Biochemist: The target is D,D-heptose 1,7-bisphosphate phosphatase from Bacteroidota.

Its sequence: MNKAIFLDRDGVLIDNSEHYYIWETEQLTLIDGVVENLQLLAREGFLLFIVSNQGGISRGLYTKDNILKLHDELIQTFKANHIEITEIAFCPHHPEVEKCFCRKPDSLMIEKLMAKYRISKPDSYFIGDSLSDMDAAEKAGIQGIQIAANQNMFPYLSFLNQ

The starting minibinder, our first parent sequence: GENEEDEKDQDLIREALRVLTGDPEVVRILLRHLLKIIEDKGARKFLRALRKAYEKRDKELIAKALDEFARANGYAPISDYIQ

Co-folded model of the target and the binder:
């Protein structure tokens, strides 16, 4: 069994203080401390996953290809800093357009990743800035850590001392 | 009775989903959601189409039946969760 950290993208990894929707590589600005914190989590033995709602796709604001390109750039940025992101999962659906089974607070994306990578629930966490992240974590049976959006997450990593 | 017919319908949906995906958690989650829709809306046309597709073990026809049912009820296609 592997231990994992599941991370929201916007407000947790990518600064979203100036842009509600982030879909272009030019908008990719990492939040203060993200590189150092992810390096720390990786050294502690966690697999790292990104789990994001991207409802702008179904609203027609940007495309799946836009998001795939942005996520490829994000992966390469982390790789250049010796951080491996094991997988990125995203939900392209928006409730104003369609119902779905994967958009957070639903836990489908987390549960698929946990099954695929044999993730240990009691040793794993979801770090997010919203209640939908915490609800998704609870439904998946893992611990939720709610942080303030666009802030350095380091003060919230005290669980590493246990 | 109705309970036996419901169980046969549940088994059909589960087995059809297993043709599309080897991931038991995806099967479990999708089955749960599909059964809730069926309970609210009924599904006789869908179940007939799904049974015909499943008997052929035709992945494309199974996906088509599931996706058409999802869309008819305002949901994104089931295929979105299998890929």

Every structure and effect we discuss is a computed prediction, not a measurement.

If the parent sequence acquires L30W+H33F+A76E, which way does binding move?

Structural biologist: Sharply downward, the prediction says. In the parent, binder L30 and H33 rest against target F101, and H33 hydrogen-bonds to target D106. Binder A76 lies beside target H93 and E98. Phenylalanine cannot make that hydrogen bond, and glutamate may repel E98, but the mutant has no reliable pose to check this against.

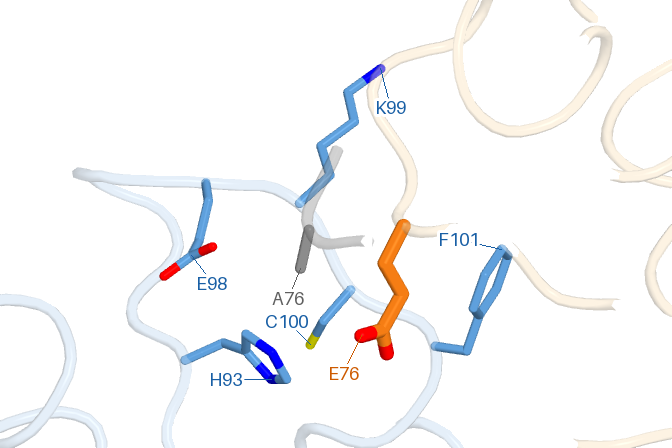
A76E, with the old side chain in gray, the new one in orange and target H93, E98, K99, C100 and F101 in blue. Here and below, any dashes link polar atoms that lie close in one sampled model; the text counts only contacts that most of the models share.

Biochemist: With Y75E+A76T+D80K, does the binder become less sticky?

Structural biologist: Yes, it is predicted to be far less sticky. The mutant gives up the Y75 ring, which lies across target K99, C100 and F101, and the aspartate that hydrogen-bonds to target H93. Either loss could matter, as could the branched threonine, but its placement on the target is uncertain.

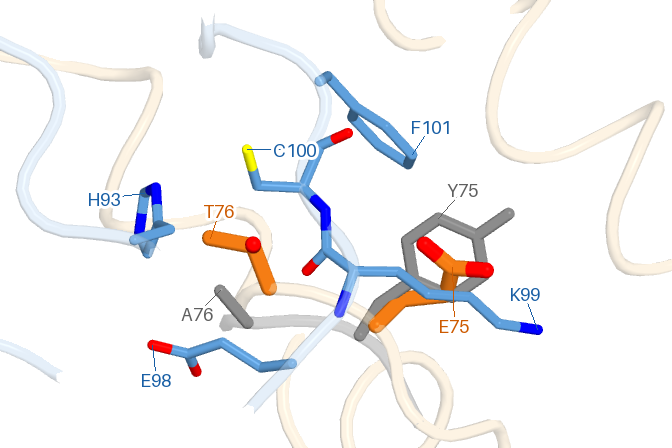
A76T and Y75E, overlaid on the parent's pose, with target H93, E98, K99, C100 and F101.

Biochemist: Should I expect V26Y+Y75G+Y81F to boost binding?

Structural biologist: No, expect a steep decline. Binder V26 normally touches target K112, and Y81 hydrogen-bonds to the backbone of target F101. The mutant enlarges the first, strips the hydroxyl from the second and removes the Y75 side chain entirely. No dependable complex emerges to show which matters most.

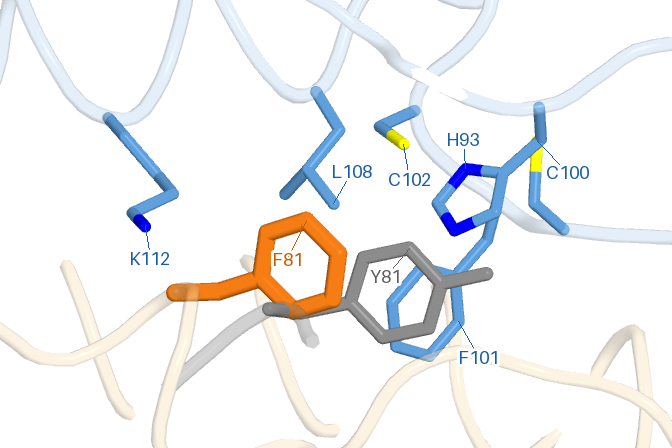
Y81F with target H93, C100, F101, C102, L108 and K112.

Biochemist: Suppose the parent takes on Y75N+I78Q+Y81K. Where does binding go?

Structural biologist: A long way down, by the prediction. All three original side chains contact target F101, and all three replacements are polar or charged. They probably make poor cover for a nonpolar ring, although the new contacts cannot be assigned.

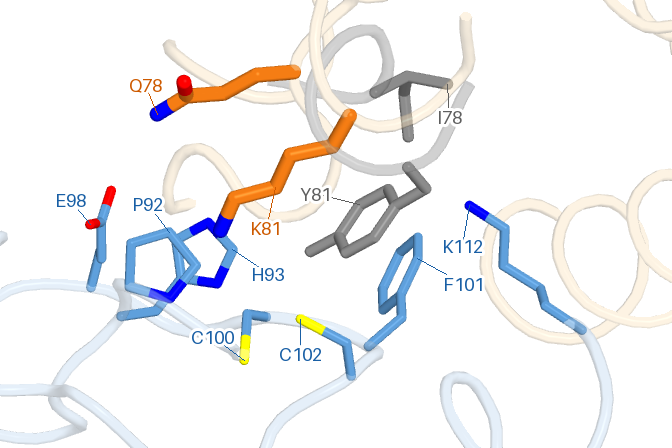
Y81K and I78Q, overlaid on the parent's pose, with target P92, H93, E98, C100, F101, C102 and K112.

Biochemist: Does I29T+H33V+D80Q loosen the binder's grip?

Structural biologist: Yes, the modelled grip is weaker, and the pose is unclear. Binder I29 leans on target L108 and E111, and threonine offers less nonpolar surface there. Valine also cannot replace the hydrogen bond from H33 to target D106, while glutamine may alter the one to target H93.

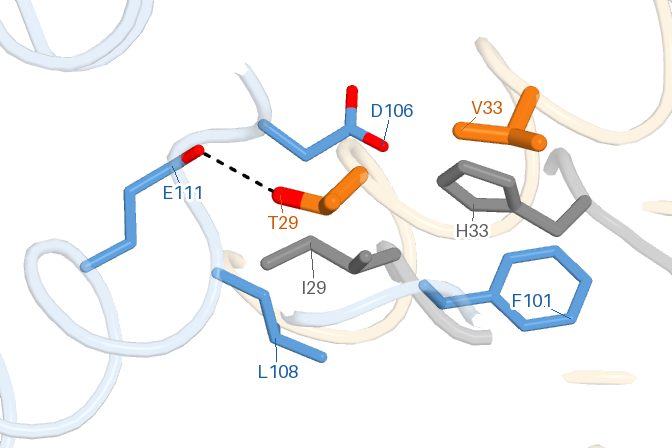
I29T and H33V with target F101, D106, L108 and E111.

Biochemist: Is a boost likely from L30E+H33R+Y81F?

Structural biologist: No, a large drop is predicted. Charged side chains replace binder L30 and H33, both neighbors of target F101, and Y81 again loses its hydroxyl. Burying charge beside that ring is plausibly costly, though there is no trustworthy pose to confirm it.

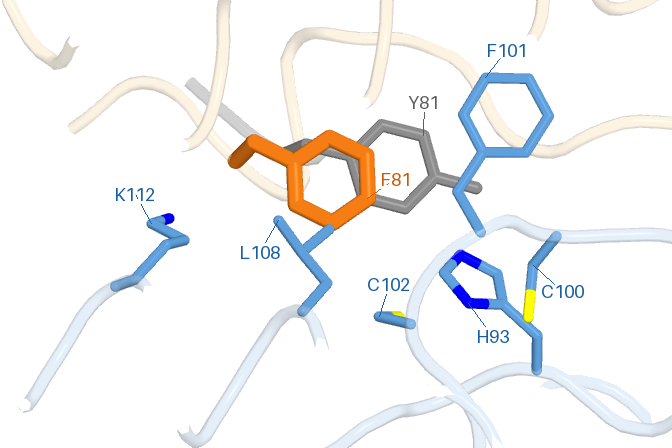
Y81F, overlaid on the parent's pose, with target H93, C100, F101, C102, L108 and K112.

Biochemist: In which direction would D67N+I78F move binding?

Structural biologist: Probably nowhere; predicted binding stays about flat. Binder position 67 makes no lasting contact either way, and F78 meets target F101 as isoleucine does. Elsewhere, binder H33 picks up target L108, binder L30 loses F101, and binder K41 comes near the similarly charged target K99. These shifts may offset one another. The starting design remains the parent sequence.

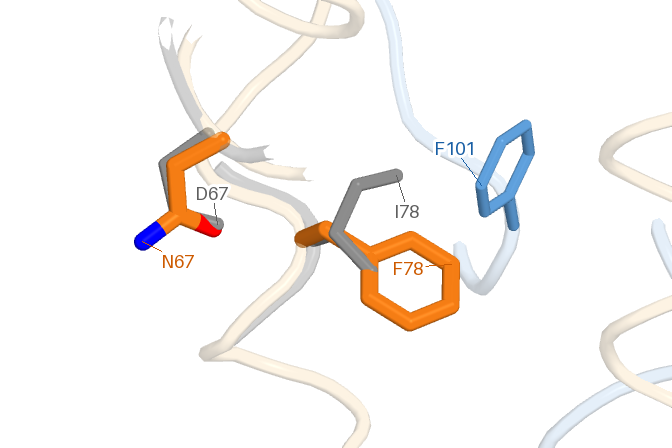
I78F and D67N with target F101.

Biochemist: Is the D23H+A70L mutant less sticky toward the target?

Structural biologist: No, it is predicted to be much stickier, and it becomes the parent sequence. Binder A70 has no stable contact, whereas leucine reaches target F101. Position 23 goes from grazing target A115 to no consistent contact. Added nonpolar cover for F101 therefore seems the likelier cause, though neither mutation appears alone. The gain comes despite binder A76, I78 and Y81 losing touch with target E98, F101 and H93, respectively.

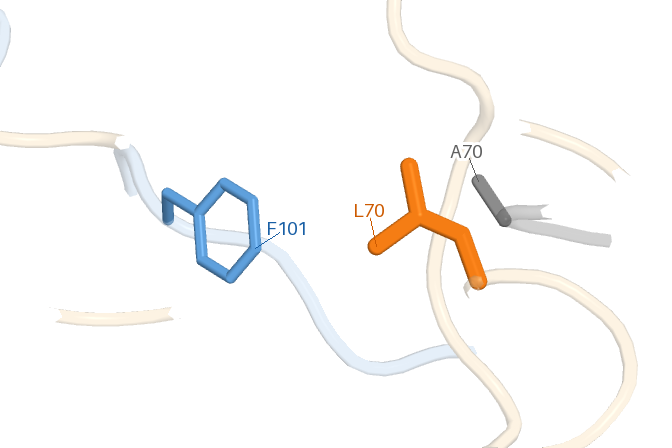
A70L with target F101.

Biochemist: Should H33W+D80M strengthen binding?

Structural biologist: No, expect it to weaken greatly. Binder W33 spreads from target F101 onto D106 and L108, while binder I29 loses L108. M80 touches target P92 and H93 but lacks aspartate's hydrogen bond to H93. Binder Y81 regains its bond to the F101 backbone. The losses may outweigh these additions, but the contacts do not readily explain so large a fall.

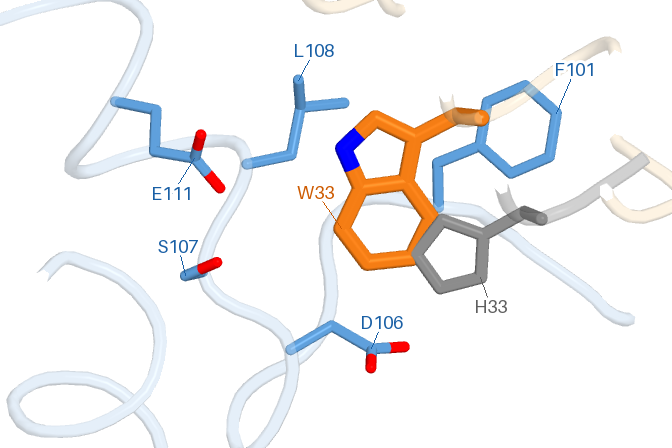
H33W with target F101, D106, S107, L108 and E111.

Biochemist: If G74Y+D80A+Q83M enters the parent sequence, how does binding shift?

Structural biologist: Downward, according to the prediction. Binder position 74 keeps its backbone hydrogen bond with target K99, and position 83 still only brushes target K112. A80 loses the hydrogen bond to target H93 and hardly reaches it. That is a plausible cost, even though binder H33 recovers its bond to target D106.

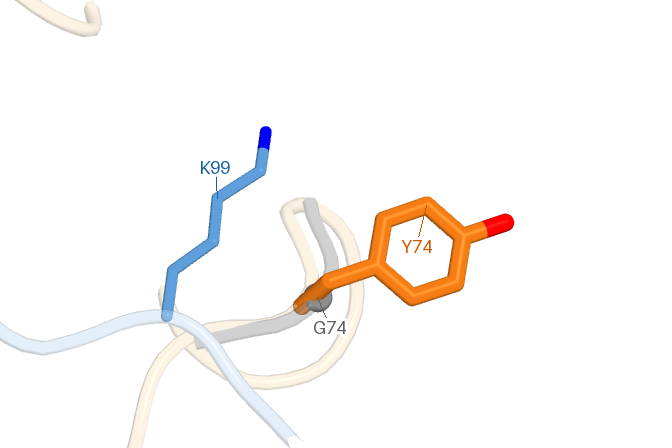
G74Y with target K99.

Biochemist: Does the binder lose stickiness with L70V+Y75E+D80N?

Structural biologist: Yes, a great deal in the prediction, which finds no settled arrangement. Valine shortens the binder side chain reaching target F101 from position 70, and glutamate replaces the ring spanning target K99 to F101. Both could uncover that patch, while asparagine removes the charge beside target H93.

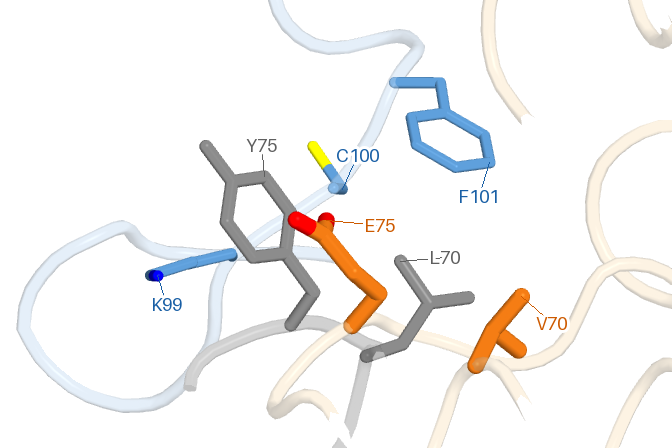
Y75E and L70V with target K99, C100 and F101.

Biochemist: Can I expect tighter binding from V26I+I29M+I38P?

Structural biologist: Yes, a boost is predicted, and all three mutations join the parent sequence. Binder M29 keeps target L108 and E111 and extends to K112, which position 26 no longer touches. Position 38 stays out of contact, while binder H33 now sits against target D106 and hydrogen-bonds to it. Methionine's reach may help, or proline may reshape its loop; their shares cannot be separated.

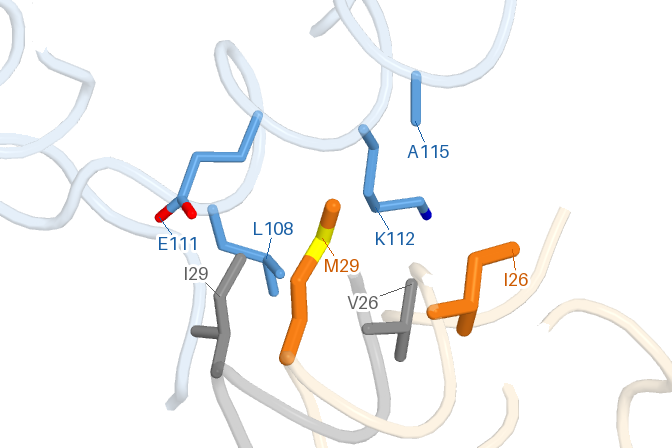
I29M and V26I with target L108, E111, K112 and A115.

Biochemist: Which way would binding go with N73M+I82H?

Structural biologist: The computed direction is down. Binder positions 73 and 82 only skim target K99 and K112, respectively, both before and after. The contacts leave this decline unexplained.

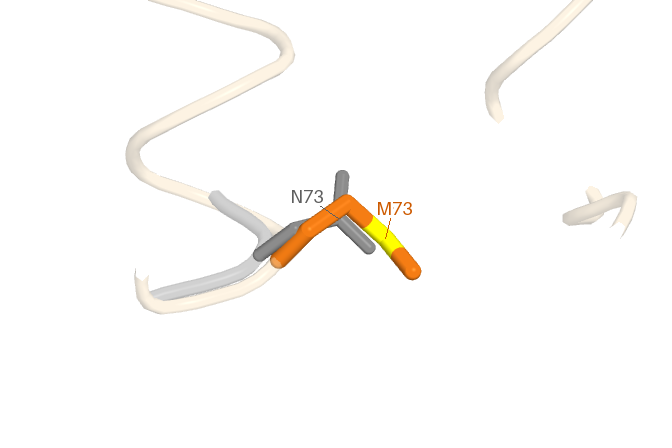
N73M, with no target residue near enough to be drawn.

Biochemist: Would R28Y+Y81F make the binder cling less well?

Structural biologist: Yes, weaker binding is predicted. Binder R28 forms a salt bridge with target E111, whereas tyrosine finds no steady partner. F81 retains target C100, F101 and C102 and the backbone bond to K112, trading L108 for H93. Losing the charge pair is a reasonable suspect, but the altered ring may contribute.

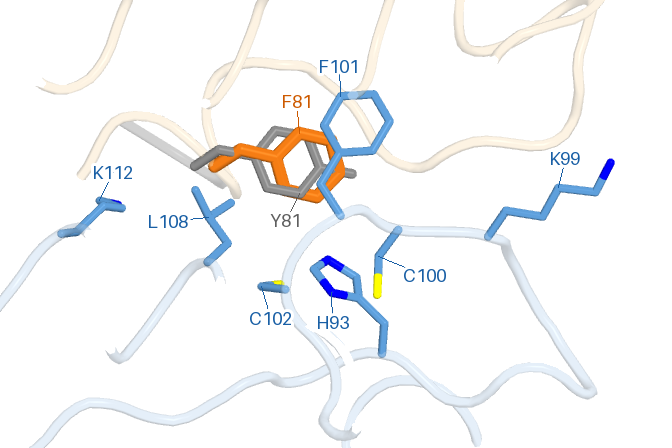
Y81F with target H93, K99, C100, F101, C102, L108 and K112.

Biochemist: Should I anticipate a gain from G74Q+Y81A?

Structural biologist: No, expect a severe loss. Both binder positions keep their backbone hydrogen bonds, but A81 gives up target C100, C102 and L108 while holding on to F101. The missing ring probably leaves a gap. New contacts from binder A76 to target E98 and from the binder's I82 backbone to target K112 apparently cannot compensate.

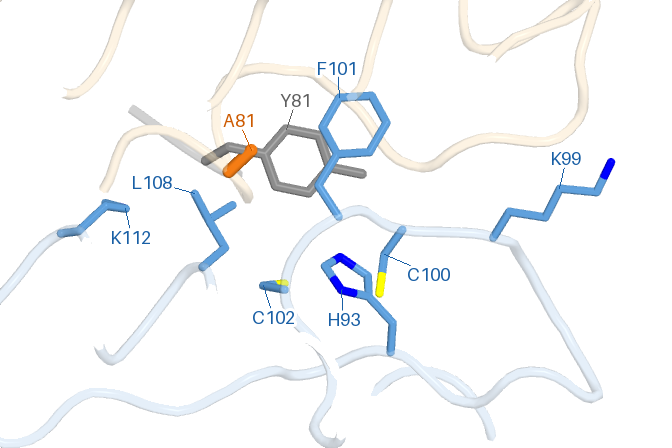
Y81A with target H93, K99, C100, F101, C102, L108 and K112.

Biochemist: Imagine the parent with R28Y+M29R+A76H. Where does binding head?

Structural biologist: Steeply down in the prediction, with no reliable placement. The mutant removes the R28 salt bridge to target E111, puts a positive charge where M29 meets target L108 and K112, and adds bulk beside target H93. Repulsion and crowding are both possible.

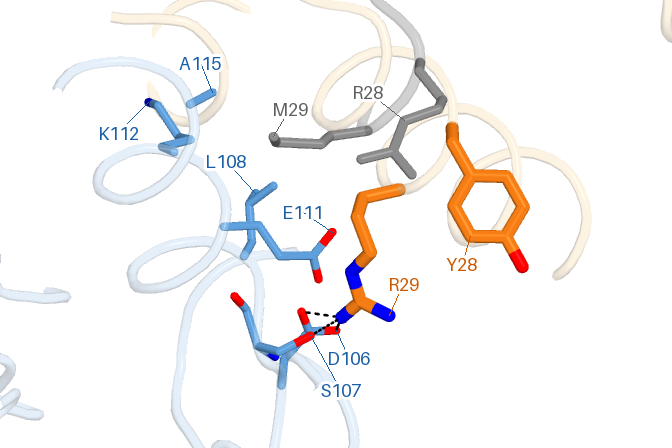
M29R and R28Y with target D106, S107, L108, E111, K112 and A115.

Biochemist: Is the binder less sticky with E25M+R32I?

Structural biologist: Yes, less sticky as modelled. Binder position 25 rests on target A115 with either side chain. R32, however, forms a salt bridge with target E111 that isoleucine cannot, and binder H33 loses some contact with target D106. This again suggests that E111 favors a positive partner.

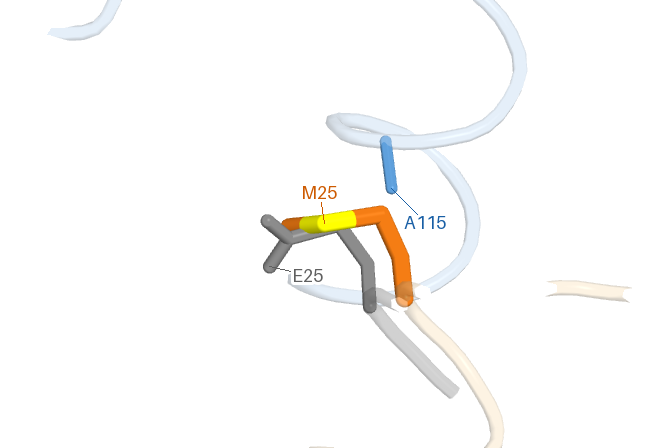
E25M with target A115.

Biochemist: Would you expect V27A+M29I+I37V to improve binding?

Structural biologist: Yes, an improvement is predicted, and this mutant is kept. Binder position 27 stays out of contact, V37 still meets target F101, and the restored I29 touches only target E111. Meanwhile binder L30 and H33 settle against target L108, binder H23 reaches target A115, and H33 lets go of target D106. The trimmed side chains may let the helix seat differently, but no single mutation can take the credit.

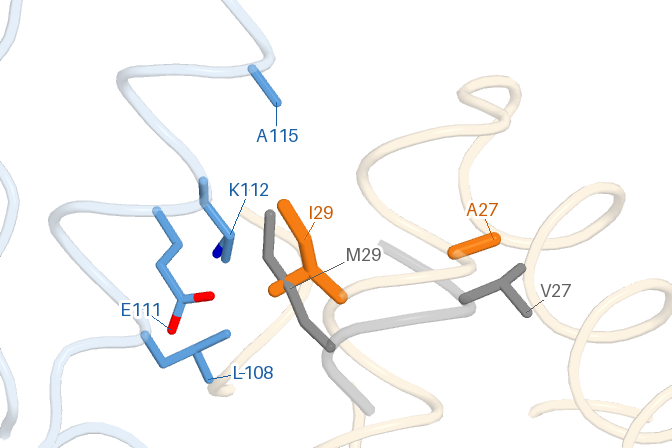
M29I and V27A with target L108, E111, K112 and A115.

Biochemist: Which design comes out best overall?

Structural biologist: That last mutant, which is predicted to bind far better than the start. It carries D23H+V26I+V27A+I37V+I38P+A70L.

Its sequence: GENEEDEKDQDLIREALRVLTGHPEIARILLRHLLKVPEDKGARKFLRALRKAYEKRDKELIAKALDEFLRANGYAPISDYIQ

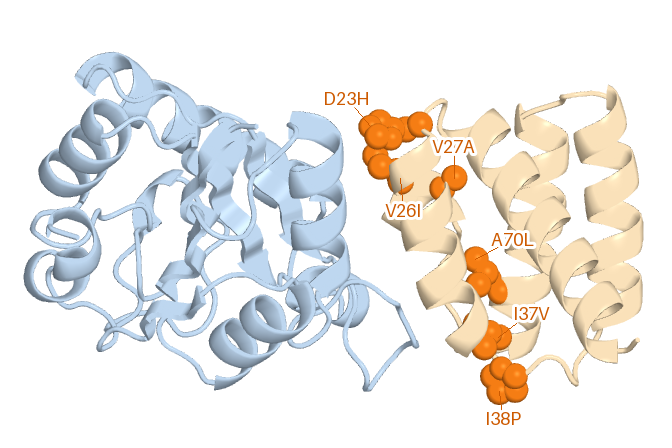
The whole final complex, with the target in pale blue, the binder in pale orange and side chains that differ from the start as orange spheres.

Biochemist: So what does this target want from a binder?

Structural biologist: The predictions favor a largely nonpolar cradle around target F101, built from binder H33, L34, V37, L70, Y75 and Y81. Leucine's reach suits position 70, and tyrosines at 75 and 81 also cover the neighboring target loop. The binder's G74 and A76 hold target K99 backbone to backbone, while binder D80 hydrogen-bonds to target H93. Along the target helix, they favor moderately sized nonpolar side chains at binder 29 and 30, and a positive partner for target E111, supplied in the final design by R32.

They disfavor losing the ring at binder 75 or 81, putting charge beside target F101, enlarging binder A76, and replacing binder R28, R32, H33 or D80. These warnings are inferences, since every mutant combines several mutations.